# Side-chain replacements in a nanobody against a bacterial cytoplasmic protein

The target is a bacterial cytoplasmic protein, or possibly one domain of it.

Target sequence: MSDANGPKITNIKINPDNLYKEETFTDLTYASIRRLTPVKIDGSVDESRETFFTGMAQLMSPNGPIPVQCVIEGAKTLSEAADKLPDAIEKTVQAMIAEAKEMERKEASRIVMPGQ

Starting nanobody, numbered sequentially along the chain: QVQLVESGGGLVQPGGSLRLSCAASGSISSIVFVGWYRQAPGEQRESVASMTSSGITKYADSVKGRFTISRDNAKNTVALQMNSLKPEDTAVYYCHALLSRDRVLYLYWGQGTQVTVSS

Predicted starting complex, target first:
Amino acid sequence: MSDANGPKITNIKINPDNLYKEETFTDLTYASIRRLTPVKIDGSVDESRETFFTGMAQLMSPNGPIPVQCVIEGAKTLSEAADKLPDAIEKTVQAMIAEAKEMERKEASRIVMPGQ
Amino acid sequence: QVQLVESGGGLVQPGGSLRLSCAASGSISSIVFVGWYRQAPGEQRESVASMTSSGITKYADSVKGRFTISRDNAKNTVALQMNSLKPEDTAVYYCHALLSRDRVLYLYWGQGTQVTVSS
């Protein structure tokens, strides 16, 4: 295994210590759940790392739908992930709105405004 | 366009009770998340109580044991029962919801209802 020689962006490889099996679940109503199961490079379960869940949805914005992705904290089973998903989405949506407002303030401050 | 309509606000003395209701005016597919937020003059809007489509509820520490969020599935409305009201509960209360239509989430806020707790 070579040490990092030269620019790292030209030598991106799969990291076998961070490999997951991804499964997607949906009831076709509002979101999808991904289950990320840690695996070894041979595909067997890596019991030294924890399974976790993420949620995926689309939120309508003035410029069309935008993706919402979130970690479903505290979920150990698919059933728990489904129960916690609405709250995880809401929390993420509020963070996205806050970030968007901050970016609008930064854009406005770069532009000289009449009457300021 | 869906509008959220709050009702039940008003003036009440300390120790009194109020019941807020939130209804969607217009066509909706499903409620994913609904909550009550409040904002006192000069303060940031804060979460008070929430309920998910699966019935899981959460409450701000300042209102636990006094406020109860509930849902009427037949009327597609959500209520906030506020008991043992205190002057610090004085605020504009807003209904907030994430609704799903054809697998896309839409965010709505109500216009708010004033709750004033004063002698």

All structures and effects described here come from computation, and none from experiment.

## Ser54→Leu and Leu105→Ser

Together, Ser54→Leu in CDR2 and Leu105→Ser in CDR3 are predicted to diminish binding sharply relative to the template, meaning the best design so far. Ser54 only grazes target Asp83, whereas Leu105 lies among target Tyr30, Ala57, Leu59 and Ile89, its backbone hydrogen-bonded to those of Gln58 and Met60. The variant cannot be placed reliably on the target. Leaving a small polar serine in this hydrophobic pocket is the likelier cause, although the replacements are not tested separately.

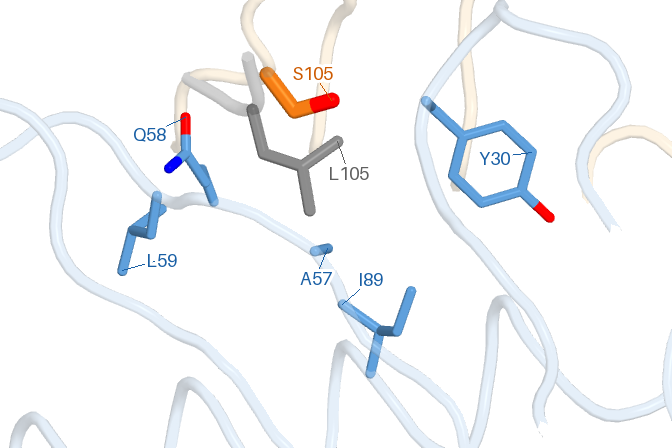
Leu105→Ser, laid onto the earlier pose, with the old side chain gray, the new one orange, and target Tyr30, Ala57, Gln58, Leu59 and Ile89 blue. Only one of the repeated predictions is pictured each time, with dashes for its possible hydrogen bonds; the text counts only contacts that most of the models share.

## Thr52→Ile and Ser100→Lys

The variant with Thr52→Ile in CDR2 and Ser100→Lys in CDR3 is predicted to bind far worse. In the template, Thr52 rests against target Pro86, and Ser100 hydrogen-bonds to the backbone of target Thr29. Either larger side chain might crowd its site, but there is no dependable model of the new complex to show which.

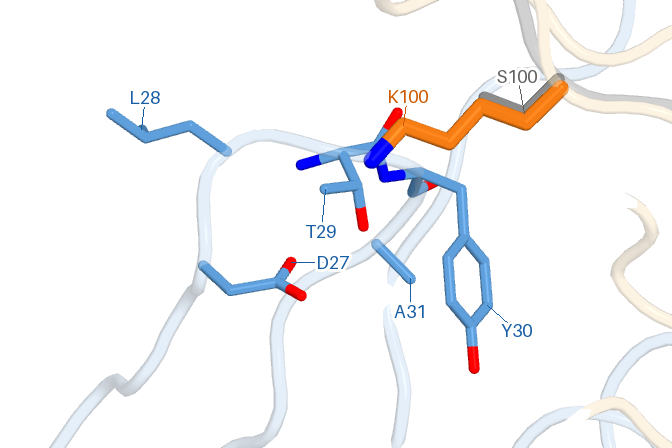
Ser100→Lys, superimposed on the earlier pose, with target Leu28, Thr29 and Tyr30.

## Val32→Glu

Val32→Glu in CDR1 is predicted to diminish binding greatly. Valine sits against the rings of target Tyr30 and Pro86, and with glutamate no convincing binding arrangement emerges. These rings probably offer a carboxylate little in return for the water it must shed.

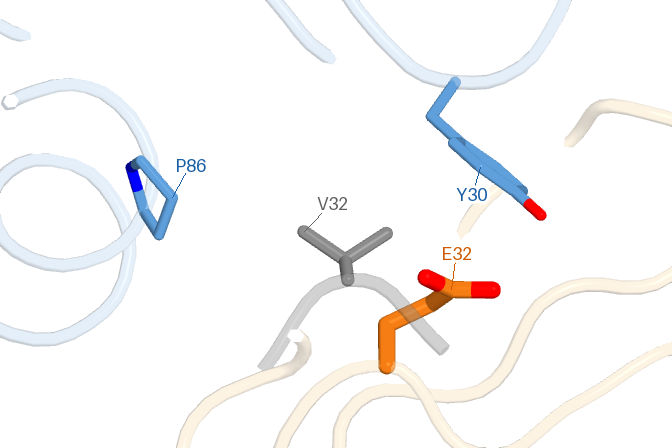
Val32→Glu beside target Tyr30 and Pro86.

## Val104→Asp

With Val104→Asp in CDR3, the nanobody is predicted to bind much worse. Valine contacts target Met60, while the variant's position on the target is uncertain. A short, charged side chain is plausibly a poor partner for the nonpolar methionine.

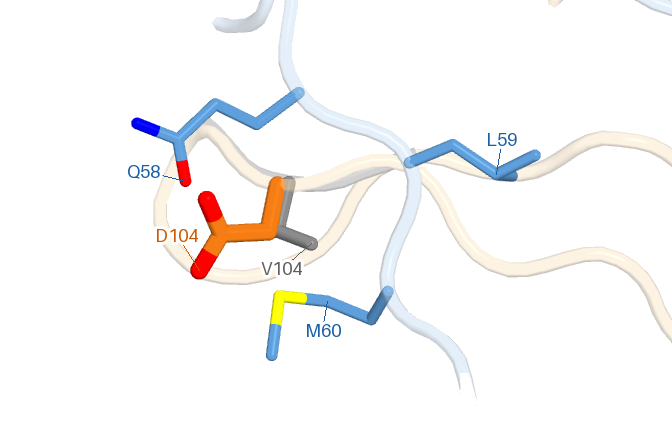
Val104→Asp with target Gln58, Leu59 and Met60.

## Phe33→Ile

Phe33→Ile in CDR1 is predicted to boost binding. Phenylalanine lies against Asp87 and Glu90 on a target helix; isoleucine keeps the Glu90 contact and trades Asp87 for Pro86. The smaller aliphatic group may suit the proline better than the aromatic ring suits an acidic surface. This variant becomes the template.

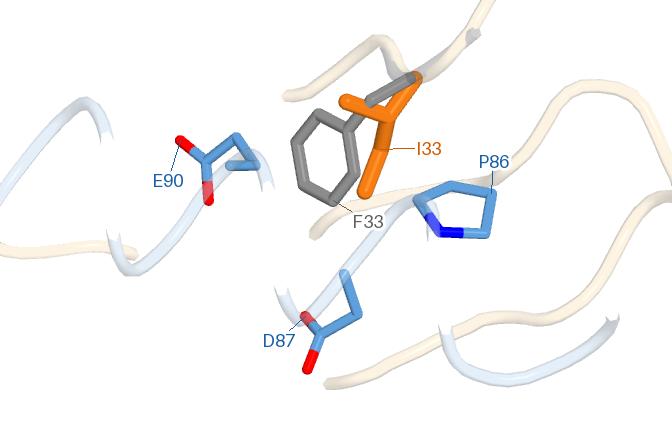
Phe33→Ile with target Pro86, Asp87 and Glu90.

## Val32→Thr

The Val32→Thr variant is predicted to bind worse. Threonine has nearly the shape of valine and still meets target Tyr30 and Pro86, but it exchanges a methyl for a hydroxyl. Taken with the glutamate result, this suggests that polarity is costly here, and charge more so.

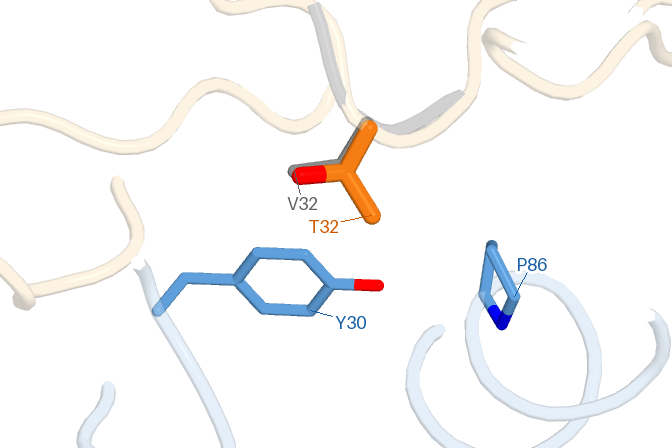
Val32→Thr next to target Tyr30 and Pro86.

## Ile33→Arg and Val104→Leu

Combining Ile33→Arg with Val104→Leu gives a variant that is predicted to bind better. Arg33 retains the packing against target Pro86 and Glu90, extends it to Asp87, and forms salt bridges with both acids. Its aliphatic stem and positive tip appear well matched to this stretch of helix. At binder position 104, leucine meets target Gln58 and Pro65 in place of Met60.

Elsewhere, binder Leu98 shifts from target Glu90 to Ile89, which Leu105 also regains, and binder Lys58 no longer lies near the like charge of target Lys91. Neither replacement can be credited alone, and both pass into the new template.

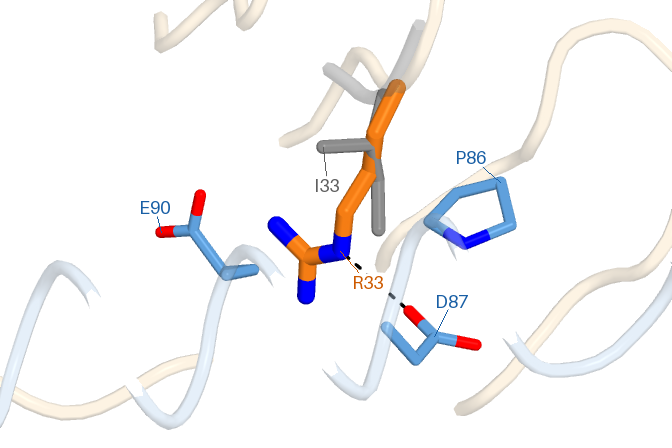
Ile33→Arg with target Pro86, Asp87 and Glu90.

## Leu98→Phe and Leu104→Asp

The CDR3 pair Leu98→Phe and Leu104→Asp is predicted to diminish binding severely. Phe98 keeps leucine's contact with target Ile89 and adds Glu90 and Val93. Asp104 gives up target Pro65, hydrogen-bonds to Gln58 and touches Met60, while binder Arg103 gains a backbone hydrogen bond with target Thr29. Added contacts thus need not help. The earlier Val104→Asp result casts suspicion on the aspartate, leaving the effect of phenylalanine unresolved.

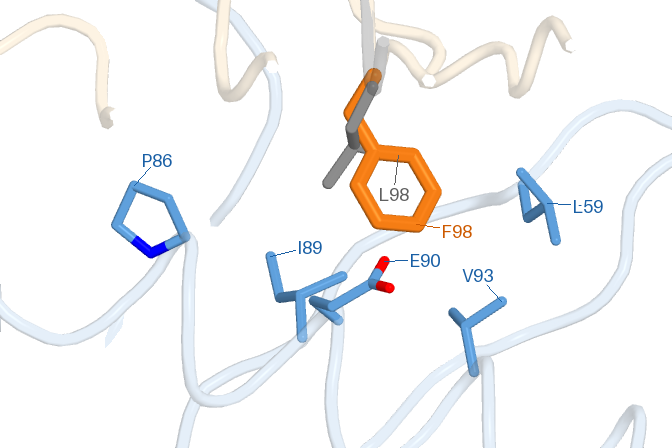
Leu98→Phe with target Leu59, Pro86, Ile89, Glu90 and Val93.

## Leu105→Asn

Carrying Leu105→Asn alone, the nanobody is predicted to bind far worse. Leucine fills the pocket formed by target Tyr30, Ala57, Leu59 and Ile89, and the asparagine variant yields no trustworthy complex. Because asparagine is broadly similar in shape, the pocket seems to require hydrophobic character, consistent with the earlier serine variant.

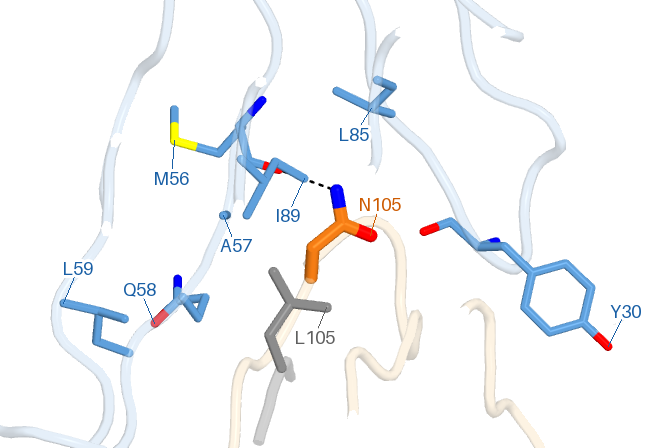
Leu105→Asn among target Tyr30, Ala57, Leu59 and Ile89.

## Lys58→Asp

Lys58→Asp in CDR2 leaves predicted binding about the same. Lysine's packing and salt bridge with target Asp87 disappear, and aspartate finds no lasting partner, while binder His96 gains packing against target Glu90. The bridge may contribute little, as is common where water competes for the charges. The template keeps lysine.

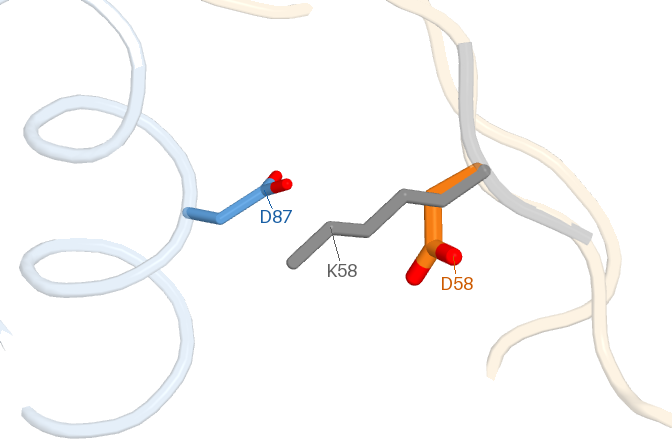
Lys58→Asp with target Asp87.

## Tyr106→Phe

The CDR3 variant Tyr106→Phe is predicted to bind about as well as the template. Either ring lies against target Met60, which suggests that the hydroxyl is dispensable. Binder His96 again picks up packing with target Glu90. Tyrosine is retained.

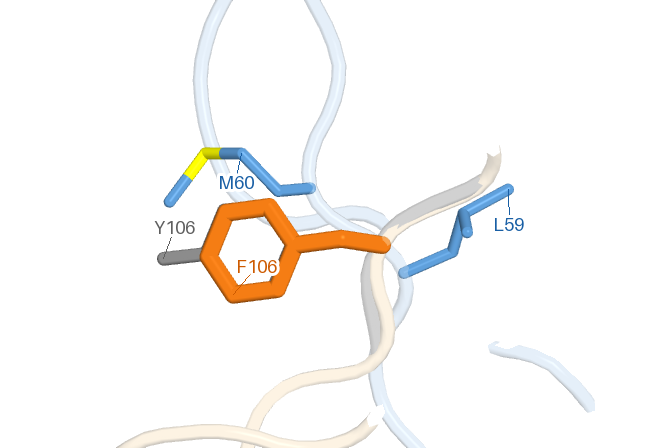
Tyr106→Phe beside target Leu59 and Met60.

## Ile56→Thr and Leu104→Phe

Ile56→Thr in CDR2, made with Leu104→Phe, is predicted to diminish binding. Threonine fails to maintain isoleucine's contact with target Asp83. Phe104 reaches target Met60 as well as Gln58 and Pro65, but binder Leu98 loses target Ile89. The cost could come from the lost packing, the bulkier ring or both.

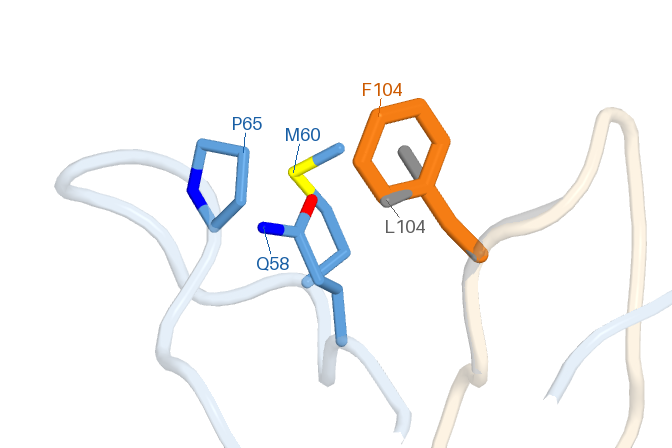
Leu104→Phe with target Gln58, Met60 and Pro65.

## Arg103→Asp and Tyr106→Ser

With Arg103→Asp and Tyr106→Ser in CDR3, the variant is predicted to bind much worse. Arg103 leans on target Leu28 and Tyr106 on target Met60, whereas their shorter replacements only skim the surface. New contacts from binder Tyr37, Leu104 and Leu105 do not compensate. Uncovering the nonpolar target residues is a plausible cause, though the charge reversal may also matter.

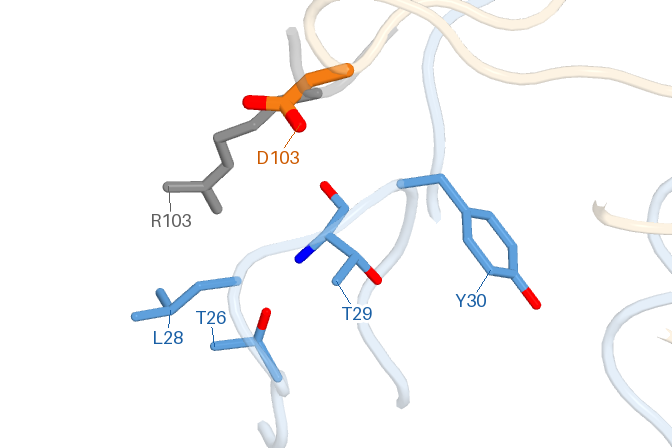
Arg103→Asp with target Thr26, Leu28, Thr29 and Tyr30.

## Ser100→Thr and Tyr106→Ala

Pairing Ser100→Thr with Tyr106→Ala is predicted to diminish binding. In the current template Ser100 rests against target Tyr30, and threonine does likewise. Alanine, however, scarcely reaches target Leu59 and Met60. Loss of the ring over Met60 is the more likely explanation, although it is not isolated here.

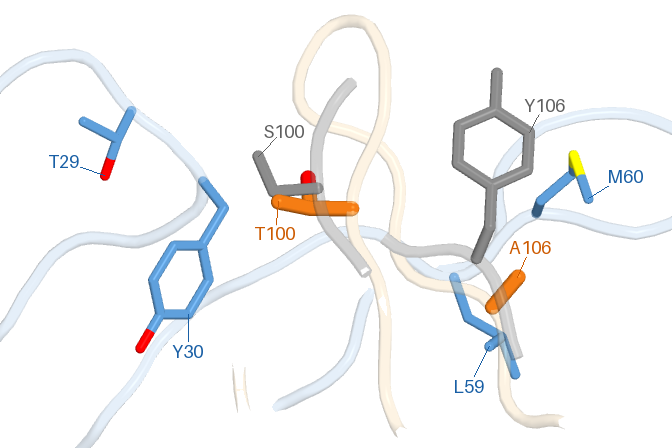
Ser100→Thr and Tyr106→Ala with target Thr29, Tyr30, Leu59 and Met60.

## Leu104→Ile

The Leu104→Ile variant is predicted to bind worse. Isoleucine keeps target Gln58 but exchanges Pro65 for Met60. Binder Ser100 gains a hydrogen bond to the backbone of target Thr29, and binder Lys58 loses its salt bridge to target Asp87. Since leucine and isoleucine are isomers, shape probably matters: branching next to the backbone may fit this site less well.

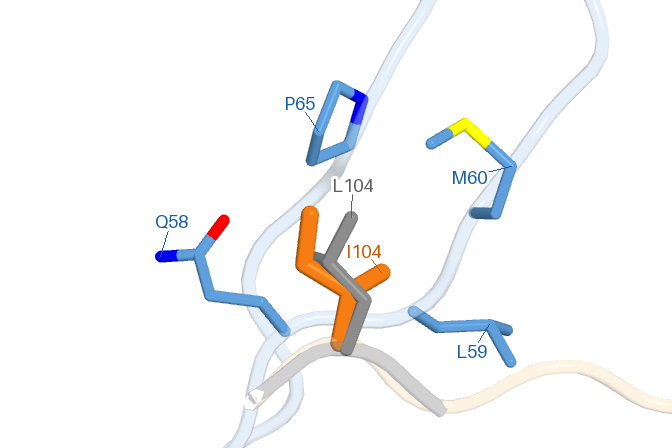
Leu104→Ile with target Gln58, Leu59, Met60 and Pro65.

## Ser50→Asn

Predicted binding is essentially unchanged by Ser50→Asn in CDR2. Both side chains merely brush target Asp87, suggesting a peripheral position, and the template keeps serine.

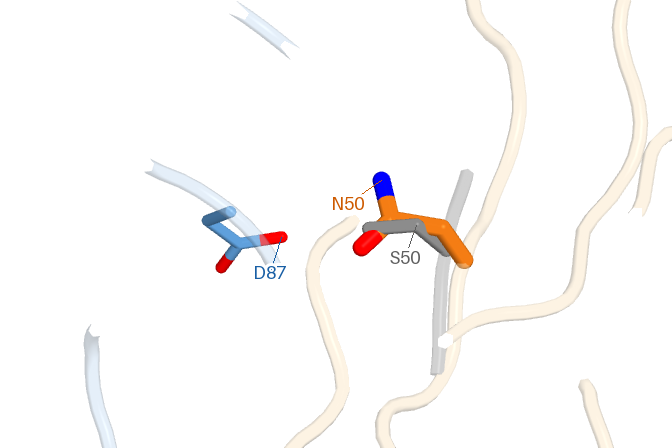
Ser50→Asn near target Asp87.

## The design with Phe33→Arg and Val104→Leu

The best design overall carries Phe33→Arg, reached by way of isoleucine, and Val104→Leu. It is predicted to bind far better than the starting nanobody, and its interface is modelled with confidence.

Final sequence: QVQLVESGGGLVQPGGSLRLSCAASGSISSIVRVGWYRQAPGEQRESVASMTSSGITKYADSVKGRFTISRDNAKNTVALQMNSLKPEDTAVYYCHALLSRDRLLYLYWGQGTQVTVSS

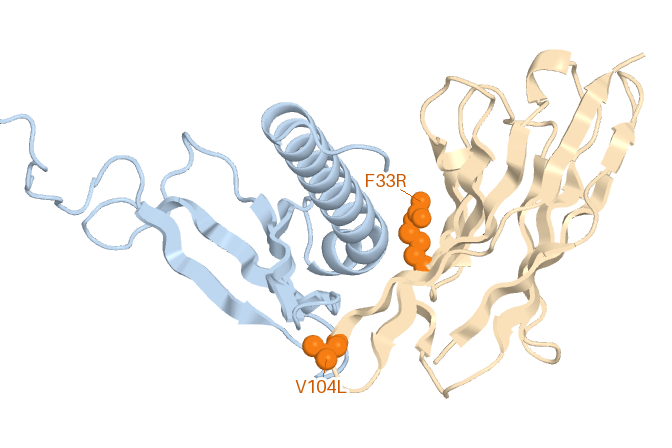
The whole complex, with the target pale blue, the binder pale orange, and the replaced side chains Arg33 and Leu104 as orange spheres.

## What the predictions favor

The predictions favor a binder that lays hydrophobic CDR3 side chains along the target strand from Ala57 to Met60. Binder Leu105 appears central, pairing with the strand's backbone while filling the pocket beside target Tyr30 and Ile89. At binder position 104, leucine reaching target Pro65 is preferred to isoleucine. At position 106, either tyrosine or phenylalanine serves to cover target Met60.

In CDR1, the favored residues are a nonpolar Val32 against target Tyr30 and Pro86, and Arg33 bridging target Asp87 and Glu90, although arginine's benefit is seen only together with Leu104. Binder positions 50 and 58 tolerate the replacements tried. Binder Tyr37 and His96 hydrogen-bond to target Glu90, but their importance is untested.

The predictions argue against polar or charged side chains at binder positions 32 and 105, and against aspartate at 104. On the weaker evidence of paired replacements, small side chains at 106 are also best avoided.